Q: The target is an exonuclease domain-containing protein from the Microgenomates group.

Its sequence: MTYSFVDIETTGTSTRHDRIIEIGILRVENDKIVKKYNQLINPETHVSPFITQITGIIPDDLEDAPTFEIVKDEVYELLRDSIFVAHNVRFDHGFLKNEFKRFDMQFSMKQLCTVRLSRTLFPEHRHHNLDAIIERFNITCTN

The starting nanobody: DVQLVESGGGLVQPGGSLRLSCAASESFFIFGSLAWYRQGPGEQRELVAVITYNGRPYYADSVKGRFTISRDNAKNMVYLLMSNLRPEDTAVYYCNRGRNAPWGQGTQVTVSS

Modelled complex:
């Protein structure tokens, strides 16, 4: 079973008007980490000081970074053939769907809440350490 | 956490060449884009070159035509080939994914006149 844990940072909360500025992907195959990918992405637009404050991502780093157009193919290849897992999975998946749509690429993956995934990945853990994993991801499953 | 380790620096005469290397501590870690920075004596750290995962390079104007950034994804390595070195290229060179990520020790390049 292949899972991709995805976390993004964005210029705001609107999938239509805002852009991804950072993506992290942790690809897990058969309970083993096989890939860990981190990428800053130039949103080609202004980033408010509020976003810098909450994310720690400074505008100079984004200016130095590639655009989504440049990284879209490598991001797609890292995510394909996996279950898409995120804290707010509709948010992260929705942003990626819109970024790919700008370049006429279809992006739709099977989605999973991280609470459910924790129990699937660590079935032999019979004590309450699942709550620690949930707290690490700061997760509430909204679906 | 993955650490980035720079190597390959040294003392070279003007017009000489060096190749710098950047390696991740963990083989499963994929650098997305990776950048080389340098910091000369008394100067601020400046961007030198960037390479994307798929090998697309970008260069500061001061090094265009002299420096070549490359990568070998099978070995999880990024390189900076520096040719026609000048005294003003003297600096500590760092590889990093961004300025706010943790910095390694860097590798010293000294071009003596």
């Amino acid at each position: 079973m292949t899972y991709s844990f995805v976390d993004i940072e964005t210029t705001g909360t609107s999938t239509r008007h805002d852009r991804i500025i950072e993506i992290g992907i942790l690809r897990v195959e058969n309970d083993k980490i096989v890939k860990k990918y981190n990428q800053l992405i130039n949103p080609e637009t202004h980033v408010s000081p509020f976003i810098t404050q909450i994310t720690g991502i400074i505008p100079d780093d984004l200016e130095d970074a590639p655009t989504f157009e440049i990284v879209k193919d490598e991001v797609y290849e890292l995510l394909r053939d996996s279950i898409f897992v995120a804290h707010n999975v509709r948010f992260d998946h929705g942003f990626l769907k819109n970024e790919f749509k700008r370049f006429d690429m279809q992006f739709s993956m099977k989605q999973l809440c991280t609470v459910r995934l924790s129990r699937t990945l660590f079935p032999e853990h019979r004590h309450h350490n699942l709550d620690a994993i949930i707290e690490r991801f700061n997760i509430t499953c909204t679906n | 956490d993955v650490q980035l380790v720079e190597s390959g620096g040294g003392l070279v005469q003007p017009g000489g060449s060096l190749r710098l290397s950047c390696a991740a501590s963990e083989s499963f870690f994929i650098f997305g884009s990776l950048a080389w920075y340098r910091q000369g004596p008394g100067e601020q750290r400046e961007l030198v070159a960037v390479i994307t995962y798929n090998g697309r390079p970008y260069y500061a104007d001061s090094v265009k035509g002299r420096f070549t950034i490359s990568r070998d994804n099978a070995k999880n390595m990024v390189y900076l080939l520096m040719s026609n070195l000048r005294p003003e290229d003297t600096a500590v060179y760092y590889c990093n994914r961004g300025r706010n990520a943790p910095w390694g020790q860097g590798t010293q390049v000294t071009v003596s006149s």

A: All structures and changes in binding discussed here are computed predictions, not measurements.

Q: Numbering sequentially along each chain, what does changing the binder's Asn54 to Ser do?

A: Asn54, in CDR2, only grazes target Glu74. The mutant scores above the starting design and becomes the template, the design on which further substitutions are made. Ser54 rests against Glu74 and hydrogen-bonds to it through both backbone and side chain, probably because a short hydroxyl group fits well beside the carboxylate. Elsewhere, binder Tyr37 gains a hydrogen bond to target Asp64, while binder Arg97 loses its salt bridge with target Glu22.

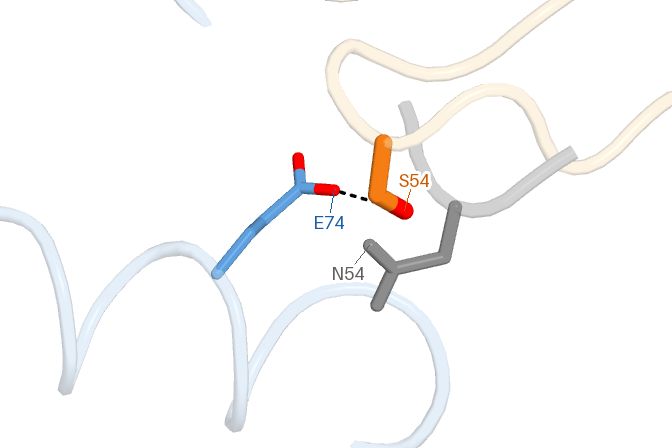
Asn54 to Ser, with the old side chain gray, the new one orange and target Glu74 blue. Dashes in these pictures mark polar contacts in a single prediction; the text goes by what most predictions agree on, which may be fewer bonds.

Q: What about Ser33 to Arg?

A: This CDR1 serine lies against target Pro66 and hydrogen-bonds to Gln39 through backbone and side chain. The mutant scores far below the template. No reliable binding arrangement emerges, perhaps because arginine is too long for this spot.

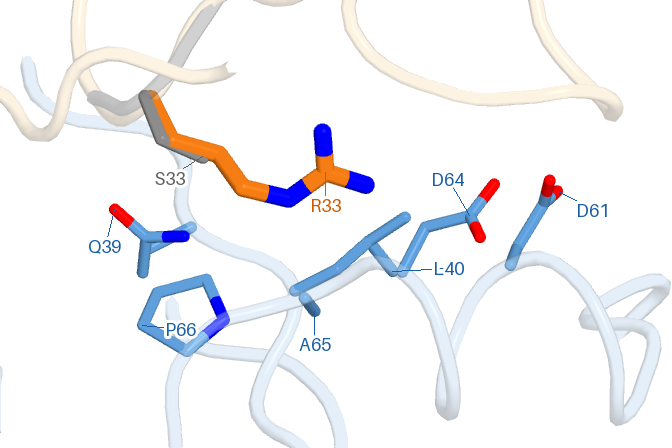
Ser33 to Arg, overlaid on the template's pose near target Gln39, Asp64 and Pro66.

Q: And Thr52 to Ser?

A: Thr52, in CDR2, leans on target Pro66. Serine scores far below it, and the binder cannot be placed with confidence. Only a methyl group is removed, which suggests that it helps to cover the proline or to shape the loop.

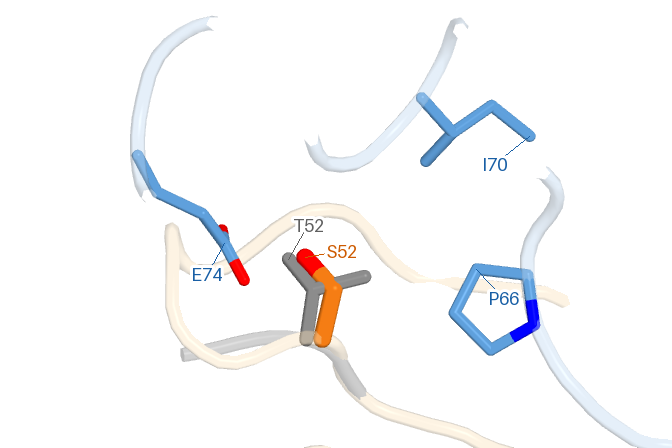
Thr52 to Ser, overlaid on the template's pose beside target Pro66, Ile70 and Glu74.

Q: How does Asn100 to Asp fare?

A: Asn100, in CDR3, hydrogen-bonds to the backbone of target Gly56, and its own backbone bonds to target Asp61. This mutant scores far below the template, leaving the complex uncertain. A negative charge so near Asp61 may be repelled.

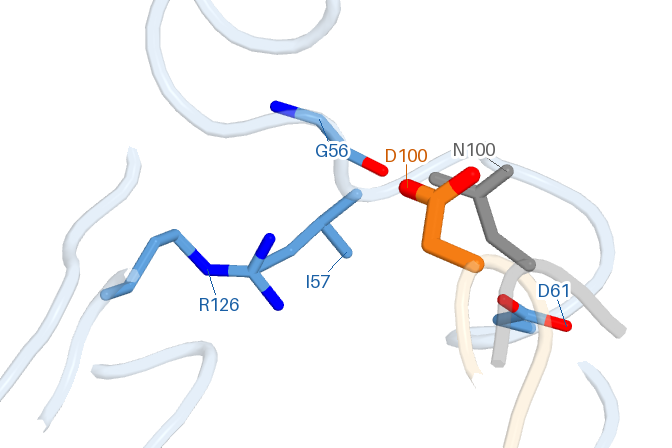
Asn100 to Asp, superimposed on the template's pose near target Gly56 and Asp61.

Q: What happens with Phe31 to Leu?

A: Phe31, in CDR1, just brushes target Lys36 and Tyr37. The mutant scores above the template and replaces it. Leu31 nestles against target Lys35, Lys36 and Tyr37 and forms a backbone-to-backbone hydrogen bond with Asn38. The smaller side chain probably lets the loop settle along this target strand. Binder Tyr58 also gains hydrogen bonds to the target backbone at Asp64 and Ala65.

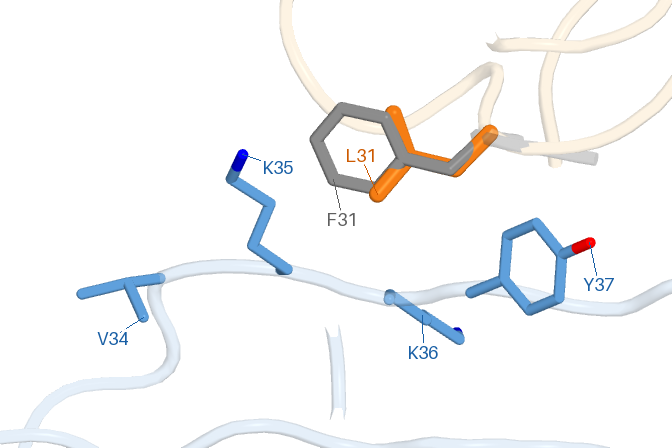
Phe31 to Leu alongside target Val34, Lys35, Lys36 and Tyr37.

Q: What does Tyr53 to Trp do?

A: Tyr53, in CDR2, hydrogen-bonds to target Lys35. With tryptophan, the design scores far below the template and has no dependable placement. The tyrosine hydroxyl is gone, but without a trustworthy structure the contacts cannot establish the cause.

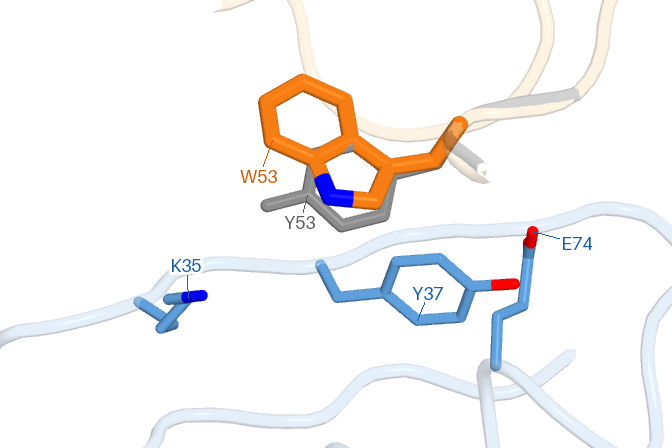
Tyr53 to Trp, overlaid on the template's pose by target Lys35, Tyr37 and Glu74.

Q: And Tyr53 to Leu?

A: This replaces the same partner of target Lys35, and it scores below the template. Leu53 contacts target Tyr37, but binder Ser54 no longer rests on Glu74, and binder Tyr58 loses its bond to Ala65. Leucine may support the surrounding CDR2 contacts less well.

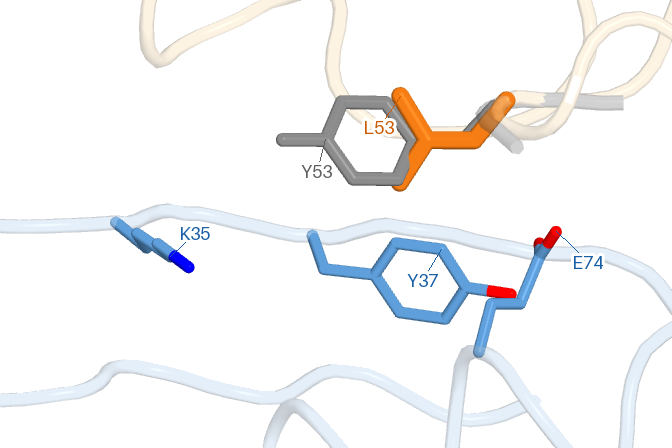
Tyr53 to Leu with target Lys35, Tyr37 and Glu74.

Q: Back in CDR3, what about Asn100 to Tyr?

A: In the current template, Asn100 sits against target Ile58. The mutant scores far below that design. Tyr100 finds no lasting partner, and binder Ser54 loses its packing against target Glu74. The ring may be too bulky to settle here.

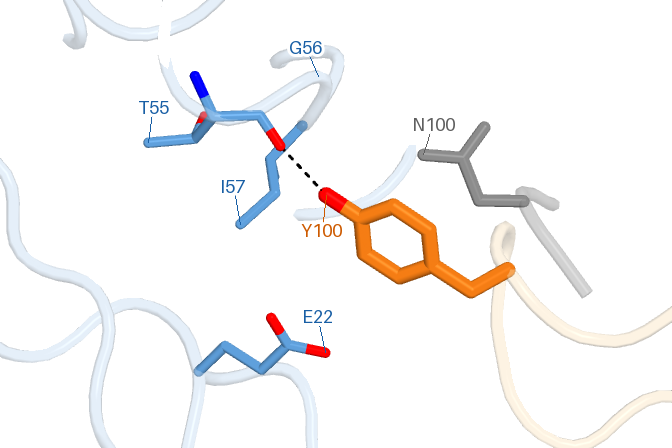
Asn100 to Tyr near target Glu22, Gly56 and Ile57, with the template laid onto the mutant's pose.

Q: How about Asn100 to Ile?

A: Starting from the same contact with target Ile58, this mutant also scores far below the template. Ile100 does touch target Leu40 and Asp61, but binder Arg99 loses its backbone bond to Asp61, and binder Tyr58 loses its contacts with Ala65 and Ile70. Accommodating a branched, nonpolar side chain seems to cost more than it brings.

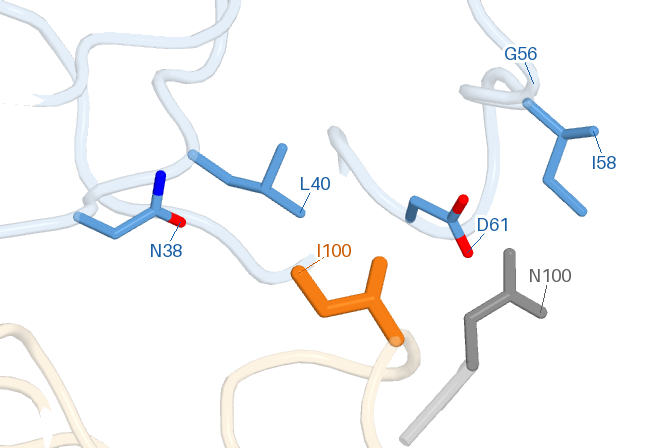
Asn100 to Ile among target Leu40, Ile58 and Asp61.

Q: And Asn100 to Gly?

A: That removes the side chain lying against target Ile58. The result scores far below the template, with no convincing docked structure. Glycine offers no polar side chain and may leave CDR3 too flexible.

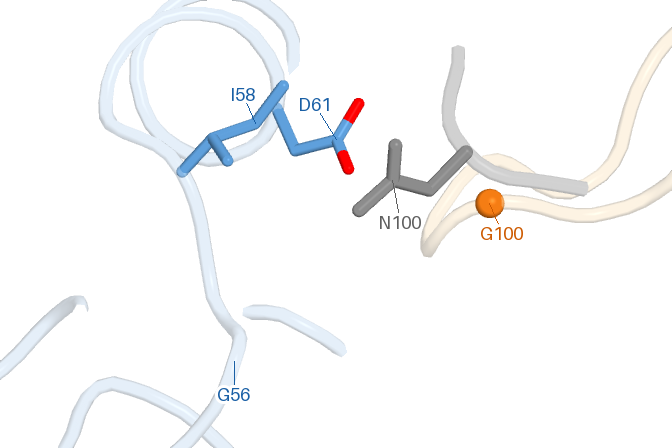
Asn100 to Gly, overlaid on the template's pose near target Gly56, Ile58 and Asp61.

Q: What comes of Tyr58 to Gly?

A: Tyr58, in CDR2, covers target Pro66 and Ile70 and hydrogen-bonds to the backbone of Asp64 and Ala65. Glycine scores far below it. Gly58 keeps no stable contact, and the binder sits differently on the target. Tyrosine probably serves as an anchor, its ring on nonpolar surface and its hydroxyl on exposed backbone.

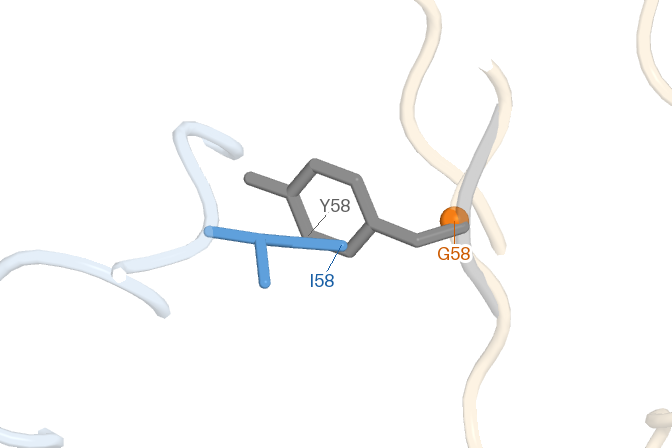
Tyr58 to Gly near target Ile58, with the template laid onto the mutant's pose.

Q: What about Gly32 to Leu?

A: Gly32, in CDR1, has only glancing contact with target Tyr37, Asn38 and Gln39. The mutant scores far below the template. Leu32 merely skims Asn38, and the contacts do not explain so large a drop.

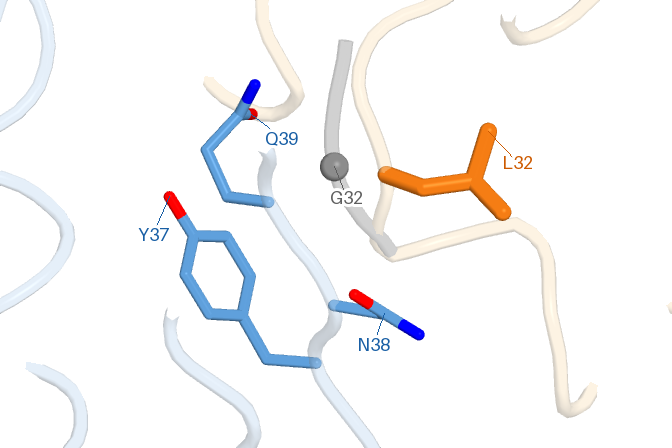
Gly32 to Leu beside target Tyr37, Asn38 and Gln39.

Q: And Ser33 to His?

A: Ser33 still holds target Gln39 by two hydrogen bonds and touches Pro66. With histidine, the design scores far below the template. The binder shifts to another pose, where His33 bonds to target Glu22 instead. As with arginine, the likely trouble is too much bulk beside Gln39.

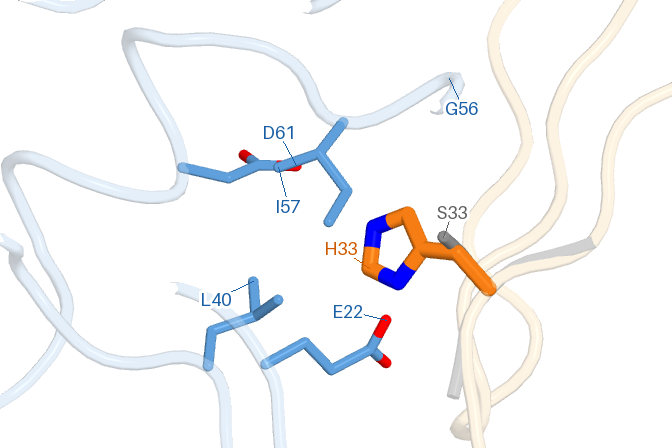
Ser33 to His near target Glu22, Leu40 and Asp61, with the template laid onto the mutant's pose.

Q: What happens when Ser33 to Ala, Tyr53 to Trp and Asn100 to Ser come together?

A: Beforehand, Ser33 contacts target Gln39 and Pro66, Tyr53 bonds to target Lys35, and Asn100 touches target Ile58. The triple mutant scores above the template, so all three substitutions are carried forward.

Ala33 keeps the backbone bond to Gln39, which needs no hydroxyl. Trp53 spreads across target Lys35, Tyr37, Glu74 and Leu78, spanning strand and helix. Ser100 bonds to target Asp61 through both backbone and side chain, and binder Leu31 adds a backbone bond with target Lys36. Broader packing and the new bonds plausibly help, but no single substitution can take the credit. Trp53 alone scores far below its template, so its effect appears to depend on the accompanying changes.

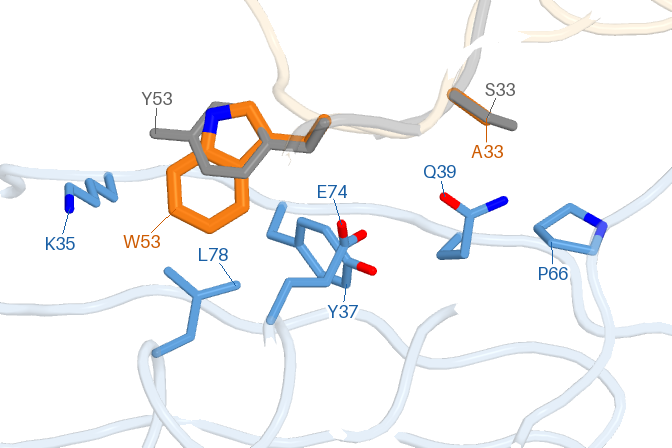
Tyr53 to Trp and Ser33 to Ala with target Lys35, Tyr37, Gln39, Pro66, Glu74 and Leu78.

Q: What about combining Phe28 to Trp, Trp53 to Arg and Arg99 to Tyr?

A: Phe28, in CDR1, lies along target Val34, Lys35 and Lys36, and Trp53 covers the patch just described. Arg99, in CDR3, makes a salt bridge with target Asp64 and a backbone bond to Asp61. The combination scores far below the template and yields no credible complex. Losing the salt bridge or putting a positive charge near Lys35 could hurt, though the three effects cannot be separated.

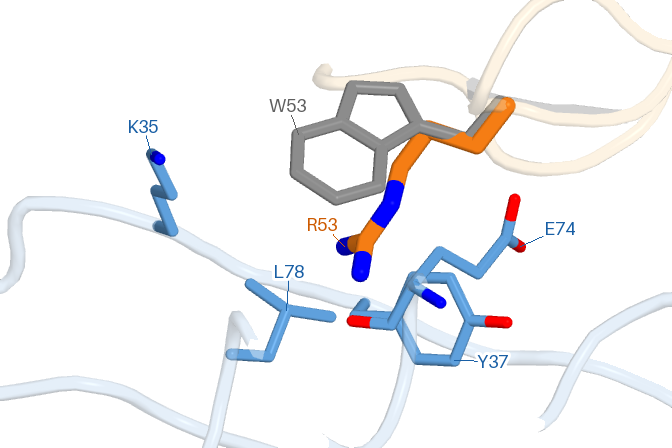
Trp53 to Arg, overlaid on the template's pose among target Lys35, Tyr37, Glu74 and Leu78.

Q: And Trp53 to Phe by itself?

A: Trp53 reaches target Lys35, Tyr37, Glu74 and Leu78. Phenylalanine scores below it, retaining only Tyr37 and Glu74. Binder Ile30 also loses its packing against target Lys36, and Leu31 its backbone bond there. In this setting, the larger ring system probably spans the patch better.

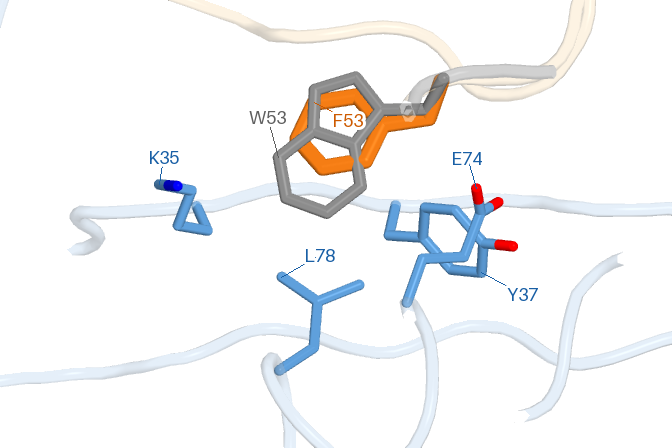
Trp53 to Phe with target Lys35, Tyr37, Glu74 and Leu78.

Q: How does Gly32 to Gln fare?

A: Gly32 still makes only faint contact with target Tyr37, Asn38 and Gln39. This mutant scores above the template and takes its place. Gln32 does no more than graze Asn38 and Gln39, so the contacts leave the gain unexplained. An amide may suit these polar neighbours better than leucine does.

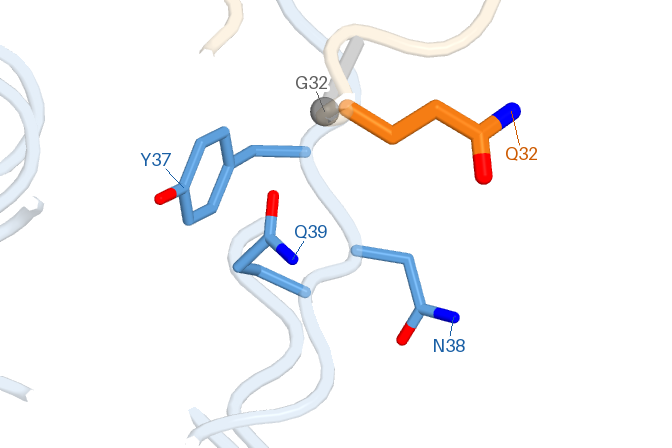
Gly32 to Gln beside target Tyr37, Asn38 and Gln39.

Q: What about Leu31 to Pro, Ser54 to Asp and Gly98 to Pro together?

A: Leu31 packs along the target strand and pairs with its backbone at Lys36 and Asn38. Ser54 bonds to target Glu74, and Gly98, in CDR3, brushes target Asp61. The mutant scores far below the template, and its position on the target is unresolved. Pro31 lacks the amide hydrogen used in strand pairing, Asp54 may repel Glu74, and Pro98 could distort its loop. Any of these might contribute.

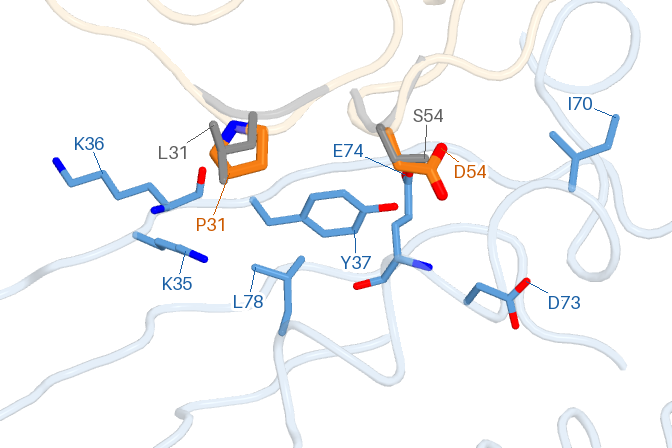
Leu31 to Pro and Ser54 to Asp, overlaid on the template's pose near target Lys35, Lys36, Tyr37 and Glu74.

Q: Which design comes out best overall?

A: The one combining Leu31, Gln32, Ala33, Trp53, Ser54 and Ser100. It scores far above the starting nanobody, and its interface is predicted with confidence.

Its sequence: DVQLVESGGGLVQPGGSLRLSCAASESFFILQALAWYRQGPGEQRELVAVITWSGRPYYADSVKGRFTISRDNAKNMVYLLMSNLRPEDTAVYYCNRGRSAPWGQGTQVTVSS

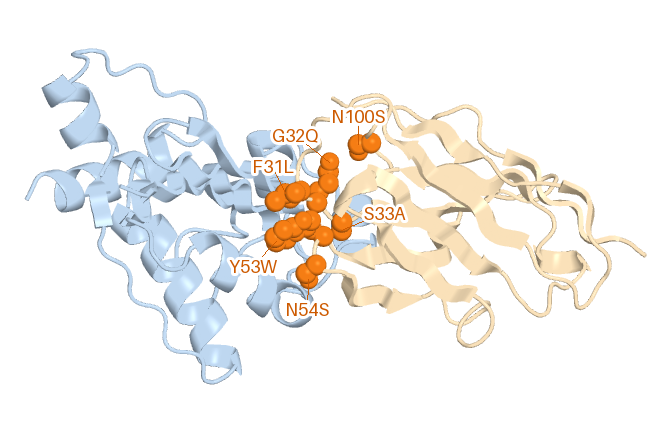
The whole final complex, with the target pale blue, the binder pale orange and the side chains that differ from the start as orange spheres.

Q: So what does this target want from a binder?

A: In CDR1, the predictions favor backbone bonds to the target strand from Lys36 to Gln39, with leucine at binder position 31 and a small residue at 33. Glutamine is preferred to glycine or leucine at 32, for unclear reasons.

In CDR2, they favor Thr52 and Tyr58 against target Pro66, with the tyrosine also reaching Ile70 and the nearby backbone, and a small hydrogen-bond donor at 54 facing target Glu74. Tryptophan at 53 covers target Tyr37 and Leu78, but is favored only in designs that also carry Ala33 and Ser100.

In CDR3, the best-scoring design meets the target's acidic Asp61 and Asp64 with the small, polar Ser100 and the positive Arg99. The binder's framework residues Tyr37 and Leu47 also contact Asp64.

The predictions argue against bulk at binder position 33, trimming Thr52 or Tyr58, and aspartate, tyrosine, isoleucine or glycine at 100. Prolines at 31 and 98, an acid at 54, arginine at 53 and the loss of Arg99 also look risky, although that evidence comes only from combined substitutions.